# Fitting an antibody to a charged surface of CutA

How does a binder grip a surface where acids and bases lie side by side? This site on the divalent-cation tolerance protein CutA mixes glutamates and arginines on helices bordered by polar loops. Burying such groups strips away their water, and a charge that attracts one may repel its neighbor.

Target sequence: MSARLVVLCASNSEEEARRIARAVVGKQLAACVNIVPGATSIYRWEGAIEEASEWLLLMKTTAAAYPHLEREIRALHSYSVPEIIALPIERGAESYLSWMDAGTVTGDAT

Starting antibody Fv: VH: QITLKESGPTLVKPTQTLTLTCTVSGFSLTSYYVHWIRQPPGKALEWLGVILTSGNKKYNAAFMSRLTITKDNSKNQVVLTMNNMDPVDTATYYCARVNLSNLSILYWGQGTLVTVSS VL: DIQMTQSPSSLSASVGDRVTITCKASQDIFIMLAWYQQKPGKAPKLLIYDASNRHTGVPDRFSGSGYGTDFTFTISSLQPEDIATYFCQQNLRFPLTFGQGTKLEIK

This is the structural model for those sequences.
């Protein structure tokens, strides 16, 4: 049984967020993606404090699909170092978790 | 009503720089990308590039070395600059916007034919 | 880059004929494919999005199907006003890429 993950990814545009979301769901690399507008990202870069308005993607997936998911996000993301982190789902509604498992690829996809 | 309109010179000499302006109406450049696409006479459409809402750009690698796309959000303008024009760059140039729900290109400018010749 | 290969490059058919155009992607694009109609001197018009969905106002005789790499566009009964060039386009990733087009003529 593959661990279930929520993958967090930020995009600087709605069009990019939708491109990523549609691609990863369509390729069954994630069962679902929530796109949340209105994130403010504040970070240090090259000696300055930078601020950006972003769209946060919450991707529901499995550990088996994750390597392929990350590769697809990198291929579509405008940044060379995109924000991609995974959190384990410790608990969830059984029917939803089963739906997630059915909606994502297993670990043997090429 | 969503509209895009290309404007600029229709005749350019080889080695000169082409500058085209896309003027948009009915949407904000802070919310939507504008794509540049060209079509040589009788040939396939070629995607040139896009300016993202952030101002970052994505260019087709084939044109990247001589292509610049910029925008002015307050003037509703997106500007295409292409250096070192050659007769093979003769084409109709379009600016375009997608429908966000499915990312198909729904809104096209009327296009402007740019001829590159001596 | 994802290459879009369209077939045939041209065809000639009679009014009332069923016309079929194919499009093959060099990589799996799921359903991220659109079909456009372009008449001489005009900008392209969107006909089909997501491989099979007609855009609003597009007549029922236009349809699309396909999944993955192989896609088909069909005009069920050709009309005189359907003289145009038709092409596919993938929108999975940049650069956006187009089929070379199929020029459709009436016999």

All structures and outcomes here are computed predictions, not laboratory measurements. Binder residues carry HC (heavy chain) or LC (light chain), and unprefixed residues belong to CutA. Numbering is sequential along each chain, following no antibody scheme. Each mutant is built from, and compared with, the incumbent, the best design so far.

## HC p.Ser54Asn

HC Ser54, in CDR-H2, hydrogen-bonds to Asn12. Asparagine here leaves predicted binding about where it was. It still touches Asn12 but bonds to Ser78, while HC Ser101 loses its backbone bond to Arg22, suggesting an even trade. Serine stays.

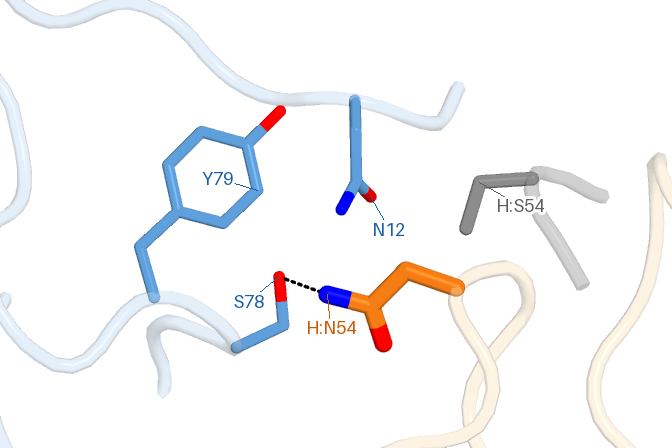
HC p.Ser54Asn near Asn12 and Ser78, with the old side chain gray, the new one orange and target residues blue. Here and below, any dashes link polar atoms that lie close in one sampled model; the text goes by what most predictions agree on, which may be fewer bonds.

## LC p.Phe30Gln + LC p.Leu92Trp

LC Phe30 (CDR-L1) rests on Gly26, and LC Leu92 (CDR-L3) on Ala23. After the change to glutamine and tryptophan, the binder is predicted to hold far more loosely. No reliable pose emerges. This flat stretch of helix may need snug nonpolar partners, but neither mutation is tested alone.

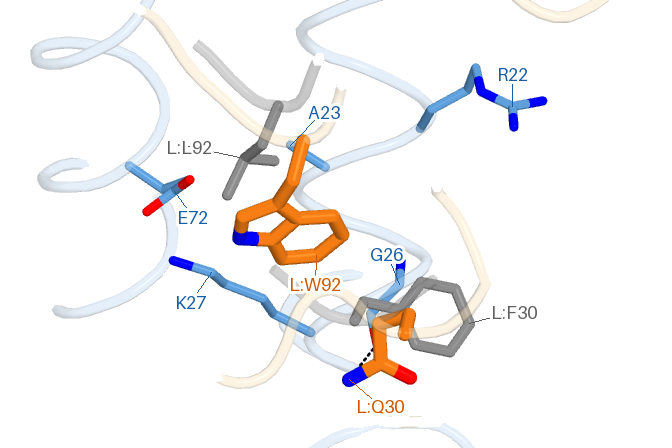
LC p.Phe30Gln + LC p.Leu92Trp near Ala23 and Gly26.

## LC p.Asn91Ser

The backbone of LC Asn91, in CDR-L3, hydrogen-bonds to Arg19. With serine, modelled binding deteriorates sharply and the pose becomes uncertain. Serine has the same backbone, so the contact does not explain the loss; asparagine may help shape the loop.

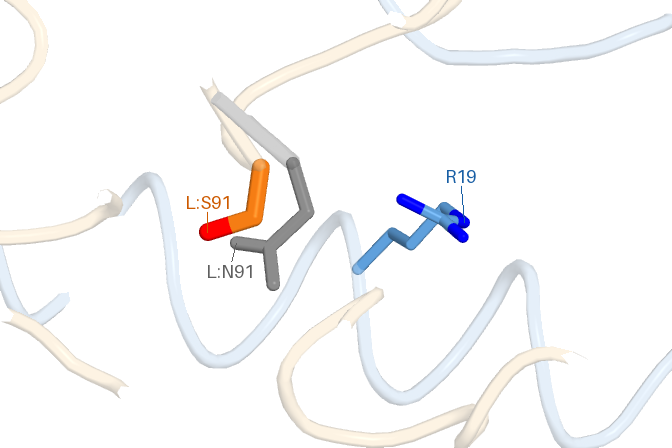
LC p.Asn91Ser near Arg19, overlaid on the earlier pose.

## HC p.Thr53Ser + HC p.Val98Asp

HC Thr53 (CDR-H2) grazes Asn12 and Ser13, while HC Val98 (CDR-H3) brushes Glu15 and Arg19. Introducing serine and aspartate greatly impairs predicted binding, leaving no dependable pose. Burying a carboxylate near Glu15 is a plausible cost, though the serine may contribute.

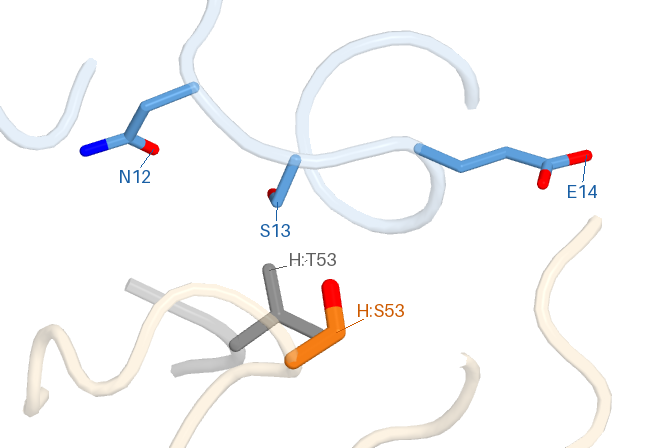
HC p.Thr53Ser near Asn12 and Ser13, overlaid on the earlier pose.

## HC p.Asn56Tyr + HC p.Leu100Glu

HC Asn56 (CDR-H2) just reaches Asn12 and Tyr79, and HC Leu100 (CDR-H3) lies across Glu14, Glu15 and Arg18. Engineered into the incumbent, tyrosine and glutamate loosen computed binding drastically. The binder cannot be placed confidently. Repulsion from the target's glutamates or crowding by the new ring could be responsible.

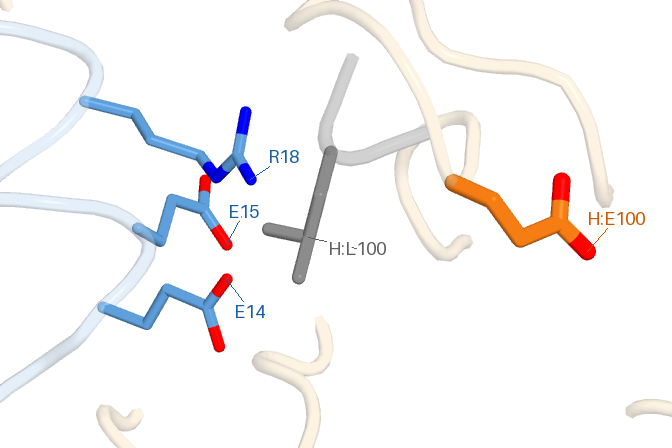
HC p.Leu100Glu near Glu14, Glu15 and Arg18, overlaid on the earlier pose.

## HC p.Tyr33Arg

HC Tyr33, in CDR-H1, leans on Ser13 and Glu15 and hydrogen-bonds to Ser13 and the Glu16 backbone. Arginine shifts predicted binding very unfavorably, with no trustworthy pose. Despite the nearby acids, its long side chain may not fit.

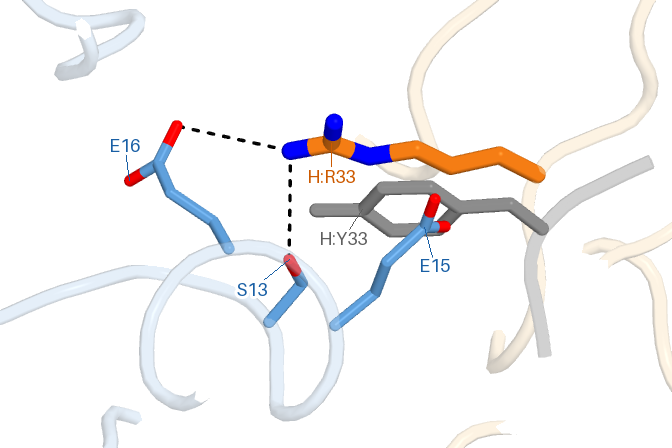
HC p.Tyr33Arg near Ser13, Glu15 and Glu16.

## LC p.Phe94Glu

LC Phe94, in CDR-L3, lies against Arg19. With glutamate, the binder is expected to hold about as tightly. A salt bridge to Arg19 forms, perhaps offset by repulsion from Glu15 and lost heavy-chain contacts with Glu16 and Ser78. The starting design remains the incumbent.

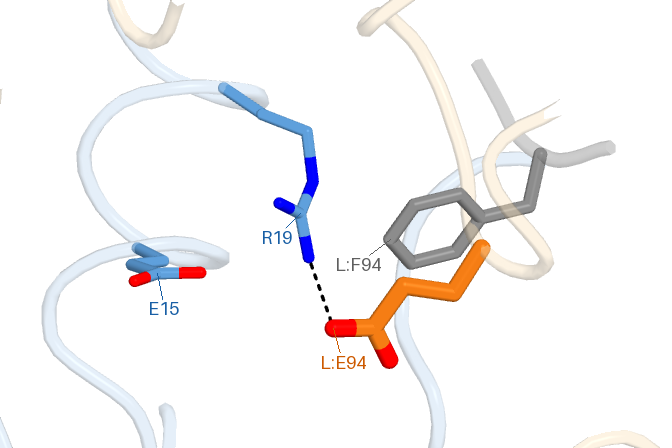
LC p.Phe94Glu near Glu15 and Arg19.

## HC p.Tyr33Asp

Aspartate replaces the HC Tyr33 ring that meets Ser13, Glu15 and Glu16. Predicted binding improves, and this mutant becomes the incumbent. HC Asp33 keeps the Ser13 bond, while HC Leu52 settles against Ser13 and Glu16, and HC Asn56 against Tyr79. The shorter side chain probably lets CDR-H2 approach, outweighing the like charge of Glu15.

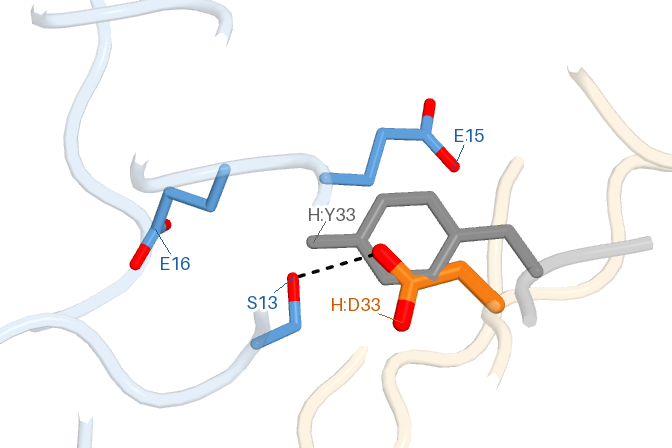
HC p.Tyr33Asp near Ser13, Glu15 and Glu16.

## HC p.Leu52Gln

HC Leu52, in CDR-H2, now touches Ser13 and Glu16. Introducing glutamine improves modelled binding, and the mutation is kept. Its amide hydrogen-bonds to Asn12 and Glu16, likely satisfying polar groups as leucine cannot.

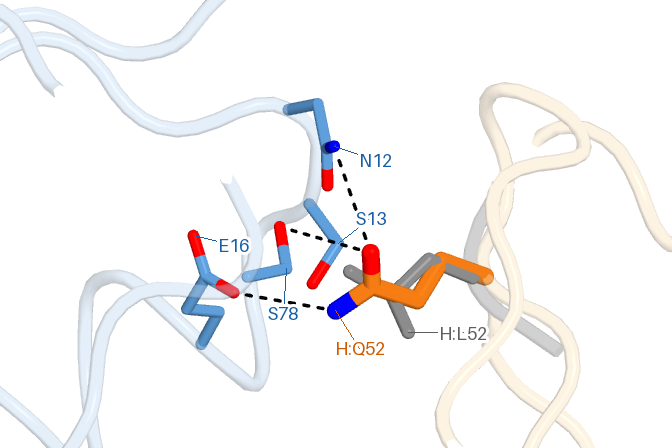
HC p.Leu52Gln near Asn12, Ser13 and Glu16.

## HC p.Asp33Tyr

HC Asp33 bonds to Ser13 and sits against Glu15. Restoring tyrosine greatly loosens predicted binding. The ring contacts both residues, but HC Gln52 loses Asn12, Ser13 and Glu16. Bulk here apparently keeps a neighbor from its partners.

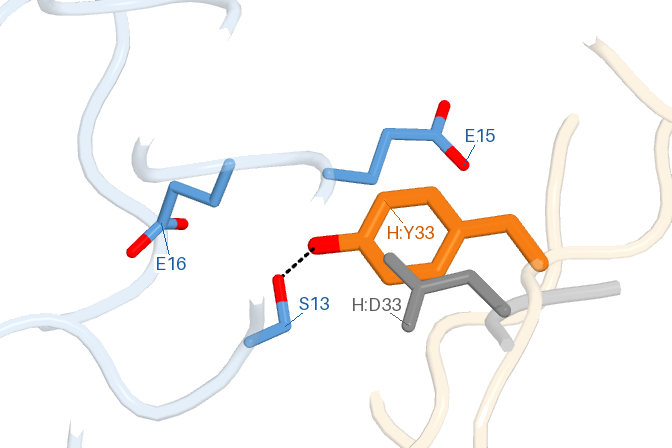
HC p.Asp33Tyr near Ser13, Glu15 and Glu16.

## HC p.Ser54Asn + LC p.Arg93Gln

HC Ser54 touches Asn12, while LC Arg93 (CDR-L3) contacts Leu76 and pairs with Glu72, close to the positive Lys27. Asparagine and glutamine together shift computed binding favorably, and both are carried forward. HC Asn54 bonds to the backbones of Asn12 and Ser53, and HC Asn56 engages Ser78 and Tyr79. LC Gln93 keeps Leu76 but sheds both the salt bridge and the repulsion. Either change could contribute.

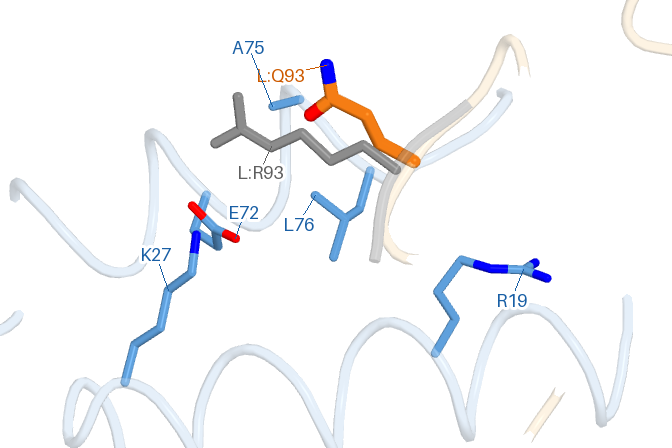
LC p.Arg93Gln near Lys27, Glu72 and Leu76.

## HC p.Leu106Glu

HC Leu106, in CDR-H3, has no lasting contact with CutA. After the change to glutamate, the binder is predicted to hold about as tightly. LC Leu92 loses Ala23, but the glutamate stays clear of the target, which probably explains the tolerance. Leucine stays.

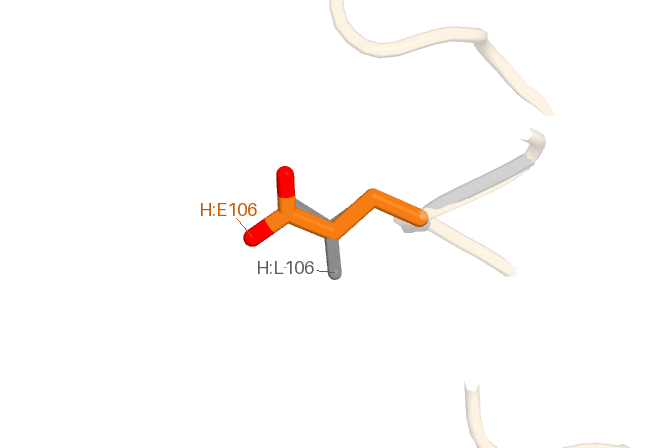
HC p.Leu106Glu, with no target residue near enough to draw.

## LC p.Phe94Trp

Tryptophan replaces the LC Phe94 ring lying on Arg19. Modelled binding persists essentially unchanged, so the incumbent stands. The larger ring only skims Arg19 and nearby residues. HC Asn54 gains packing with Ser53 as HC Gln52 loses its Glu16 bond, and these changes may cancel.

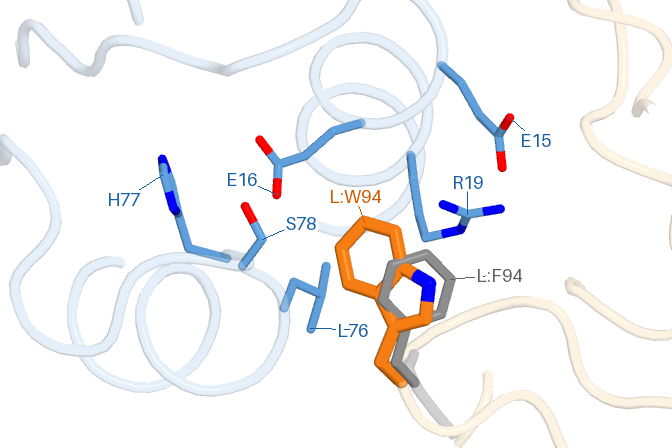
LC p.Phe94Trp near Glu16, Arg19 and Leu76.

## HC p.Asn56Asp + HC p.Asn102Asp

HC Asn56 touches Asn12 and Tyr79 and bonds to Ser78, while HC Asn102 (CDR-H3) scarcely reaches Arg22. Introducing both aspartates impairs predicted binding. HC Asp56 bonds to Asn12 and Tyr79 instead, and HC Asp102 forms no salt bridge. HC Asn54 loses its Ser53 bond and HC Lys58 leaves Ser78, so a disturbed CDR-H2 network may be the cost.

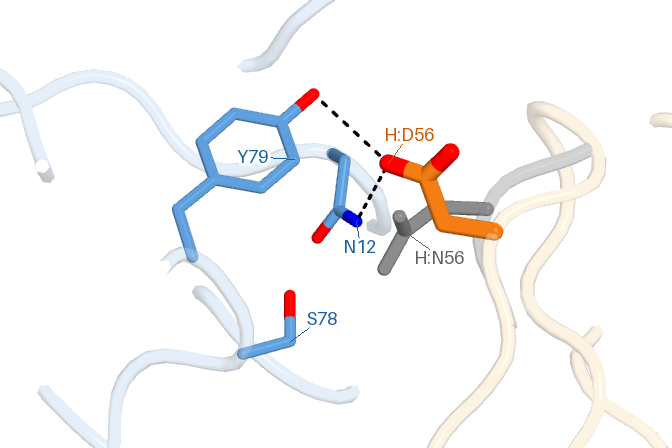
HC p.Asn56Asp near Asn12, Ser78 and Tyr79.

## HC p.Asp33Ser + HC p.His35Asn

In CDR-H1, HC Asp33 bonds to Ser13 and HC His35 to Glu15. Serine and asparagine shift expected binding unfavorably. HC Ser33 bonds to Glu15, HC Asn35 finds no steady partner, and the pose moves, with HC Gln52 losing its bonds to Asn12, Glu16 and Ser78. The replaced pair may keep the heavy chain aligned, though their roles are not separated.

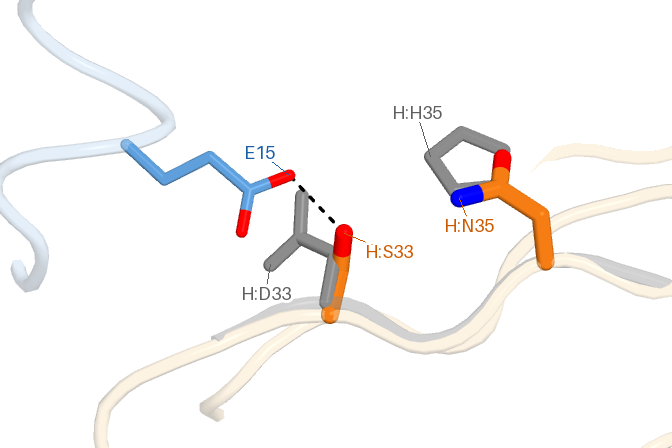
HC p.Asp33Ser + HC p.His35Asn near Glu15, with the old binder overlaid on the new pose.

## HC p.Asn54Ser

HC Asn54 bridges the backbones of Asn12 and Ser53. After reversion to serine, the binder is predicted to hold more loosely. Serine bonds only to Asn12, probably being too short to span the gap. Asparagine made no clear difference in the starting design, so its value appears to depend on the other retained mutations.

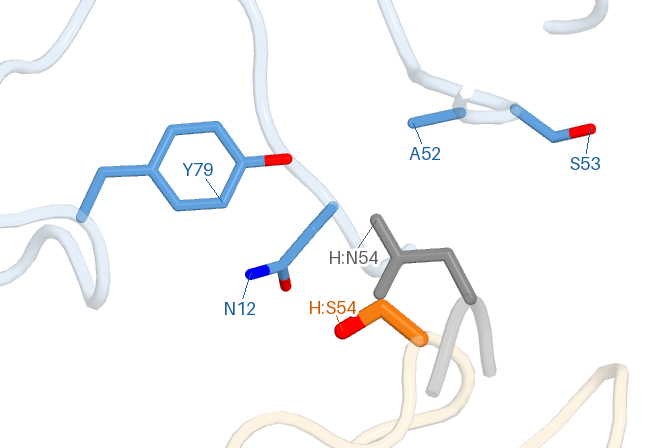
HC p.Asn54Ser near the target's Asn12 and Ser53.

## LC p.Phe30Arg + LC p.Met32Trp

In CDR-L1, LC Phe30 covers Gly26, and LC Met32 nestles among Arg19, Arg22 and Ala23. With arginine and tryptophan, computed binding deteriorates severely. LC Arg30 bonds to the Gly26 backbone and touches Lys27, but LC Trp32 retains only Arg22, and LC Asp28 loses its backbone bond to Lys27. A rigid ring may follow the helix less well than methionine, though either mutation could be responsible.

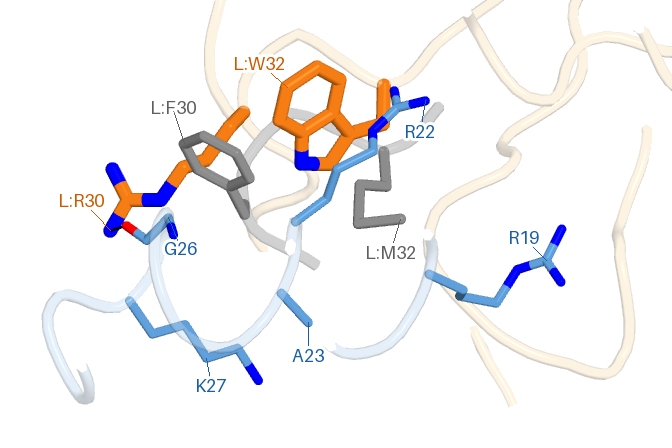
LC p.Phe30Arg + LC p.Met32Trp near Arg22, Ala23, Gly26 and Lys27.

## HC p.Tyr33Asp + HC p.Leu52Gln + HC p.Ser54Asn + LC p.Arg93Gln

The best design carries these four mutations. It is predicted to bind far better than the starting design, and its interface is confidently modelled.

Final sequence: VH: QITLKESGPTLVKPTQTLTLTCTVSGFSLTSYDVHWIRQPPGKALEWLGVIQTNGNKKYNAAFMSRLTITKDNSKNQVVLTMNNMDPVDTATYYCARVNLSNLSILYWGQGTLVTVSS VL: DIQMTQSPSSLSASVGDRVTITCKASQDIFIMLAWYQQKPGKAPKLLIYDASNRHTGVPDRFSGSGYGTDFTFTISSLQPEDIATYFCQQNLQFPLTFGQGTKLEIK

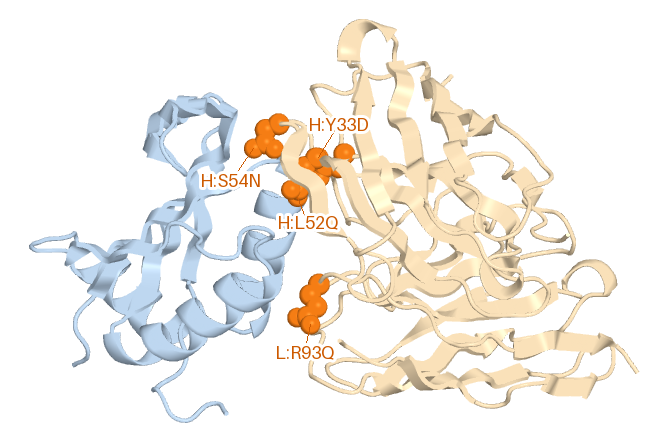
The final complex, with CutA pale blue, the binder pale orange and the changed side chains as orange spheres.

## What CutA asks of a binder

The predictions favor compact polar side chains around Asn12 and Glu15. HC Asp33 and HC His35 bond to Ser13 and Glu15, while the neutral amides of HC Gln52, HC Asn54 and HC Asn56 link Asn12, Glu16, Ser53 and Ser78.

Along the helices, the favored design keeps nonpolar packing from HC Val98, HC Leu100, HC Leu103, LC Phe30, LC Met32 and LC Leu92. LC Asp50 pairs with Arg22, LC Asn91 offers its backbone to Arg19, and LC Gln93 rests on Leu76. LC position 94 and HC position 106 tolerate the substitutions tried.

The predictions disfavor tyrosine or arginine at HC position 33, and serine at LC position 91 or, in the final setting, HC position 54. Paired mutants also caution against trading the close helix packing for charge or bulk, or making HC Asn56 and HC Asn102 acidic. At this site, fit and hydrogen-bond reach appear to be better guides than opposite charge alone.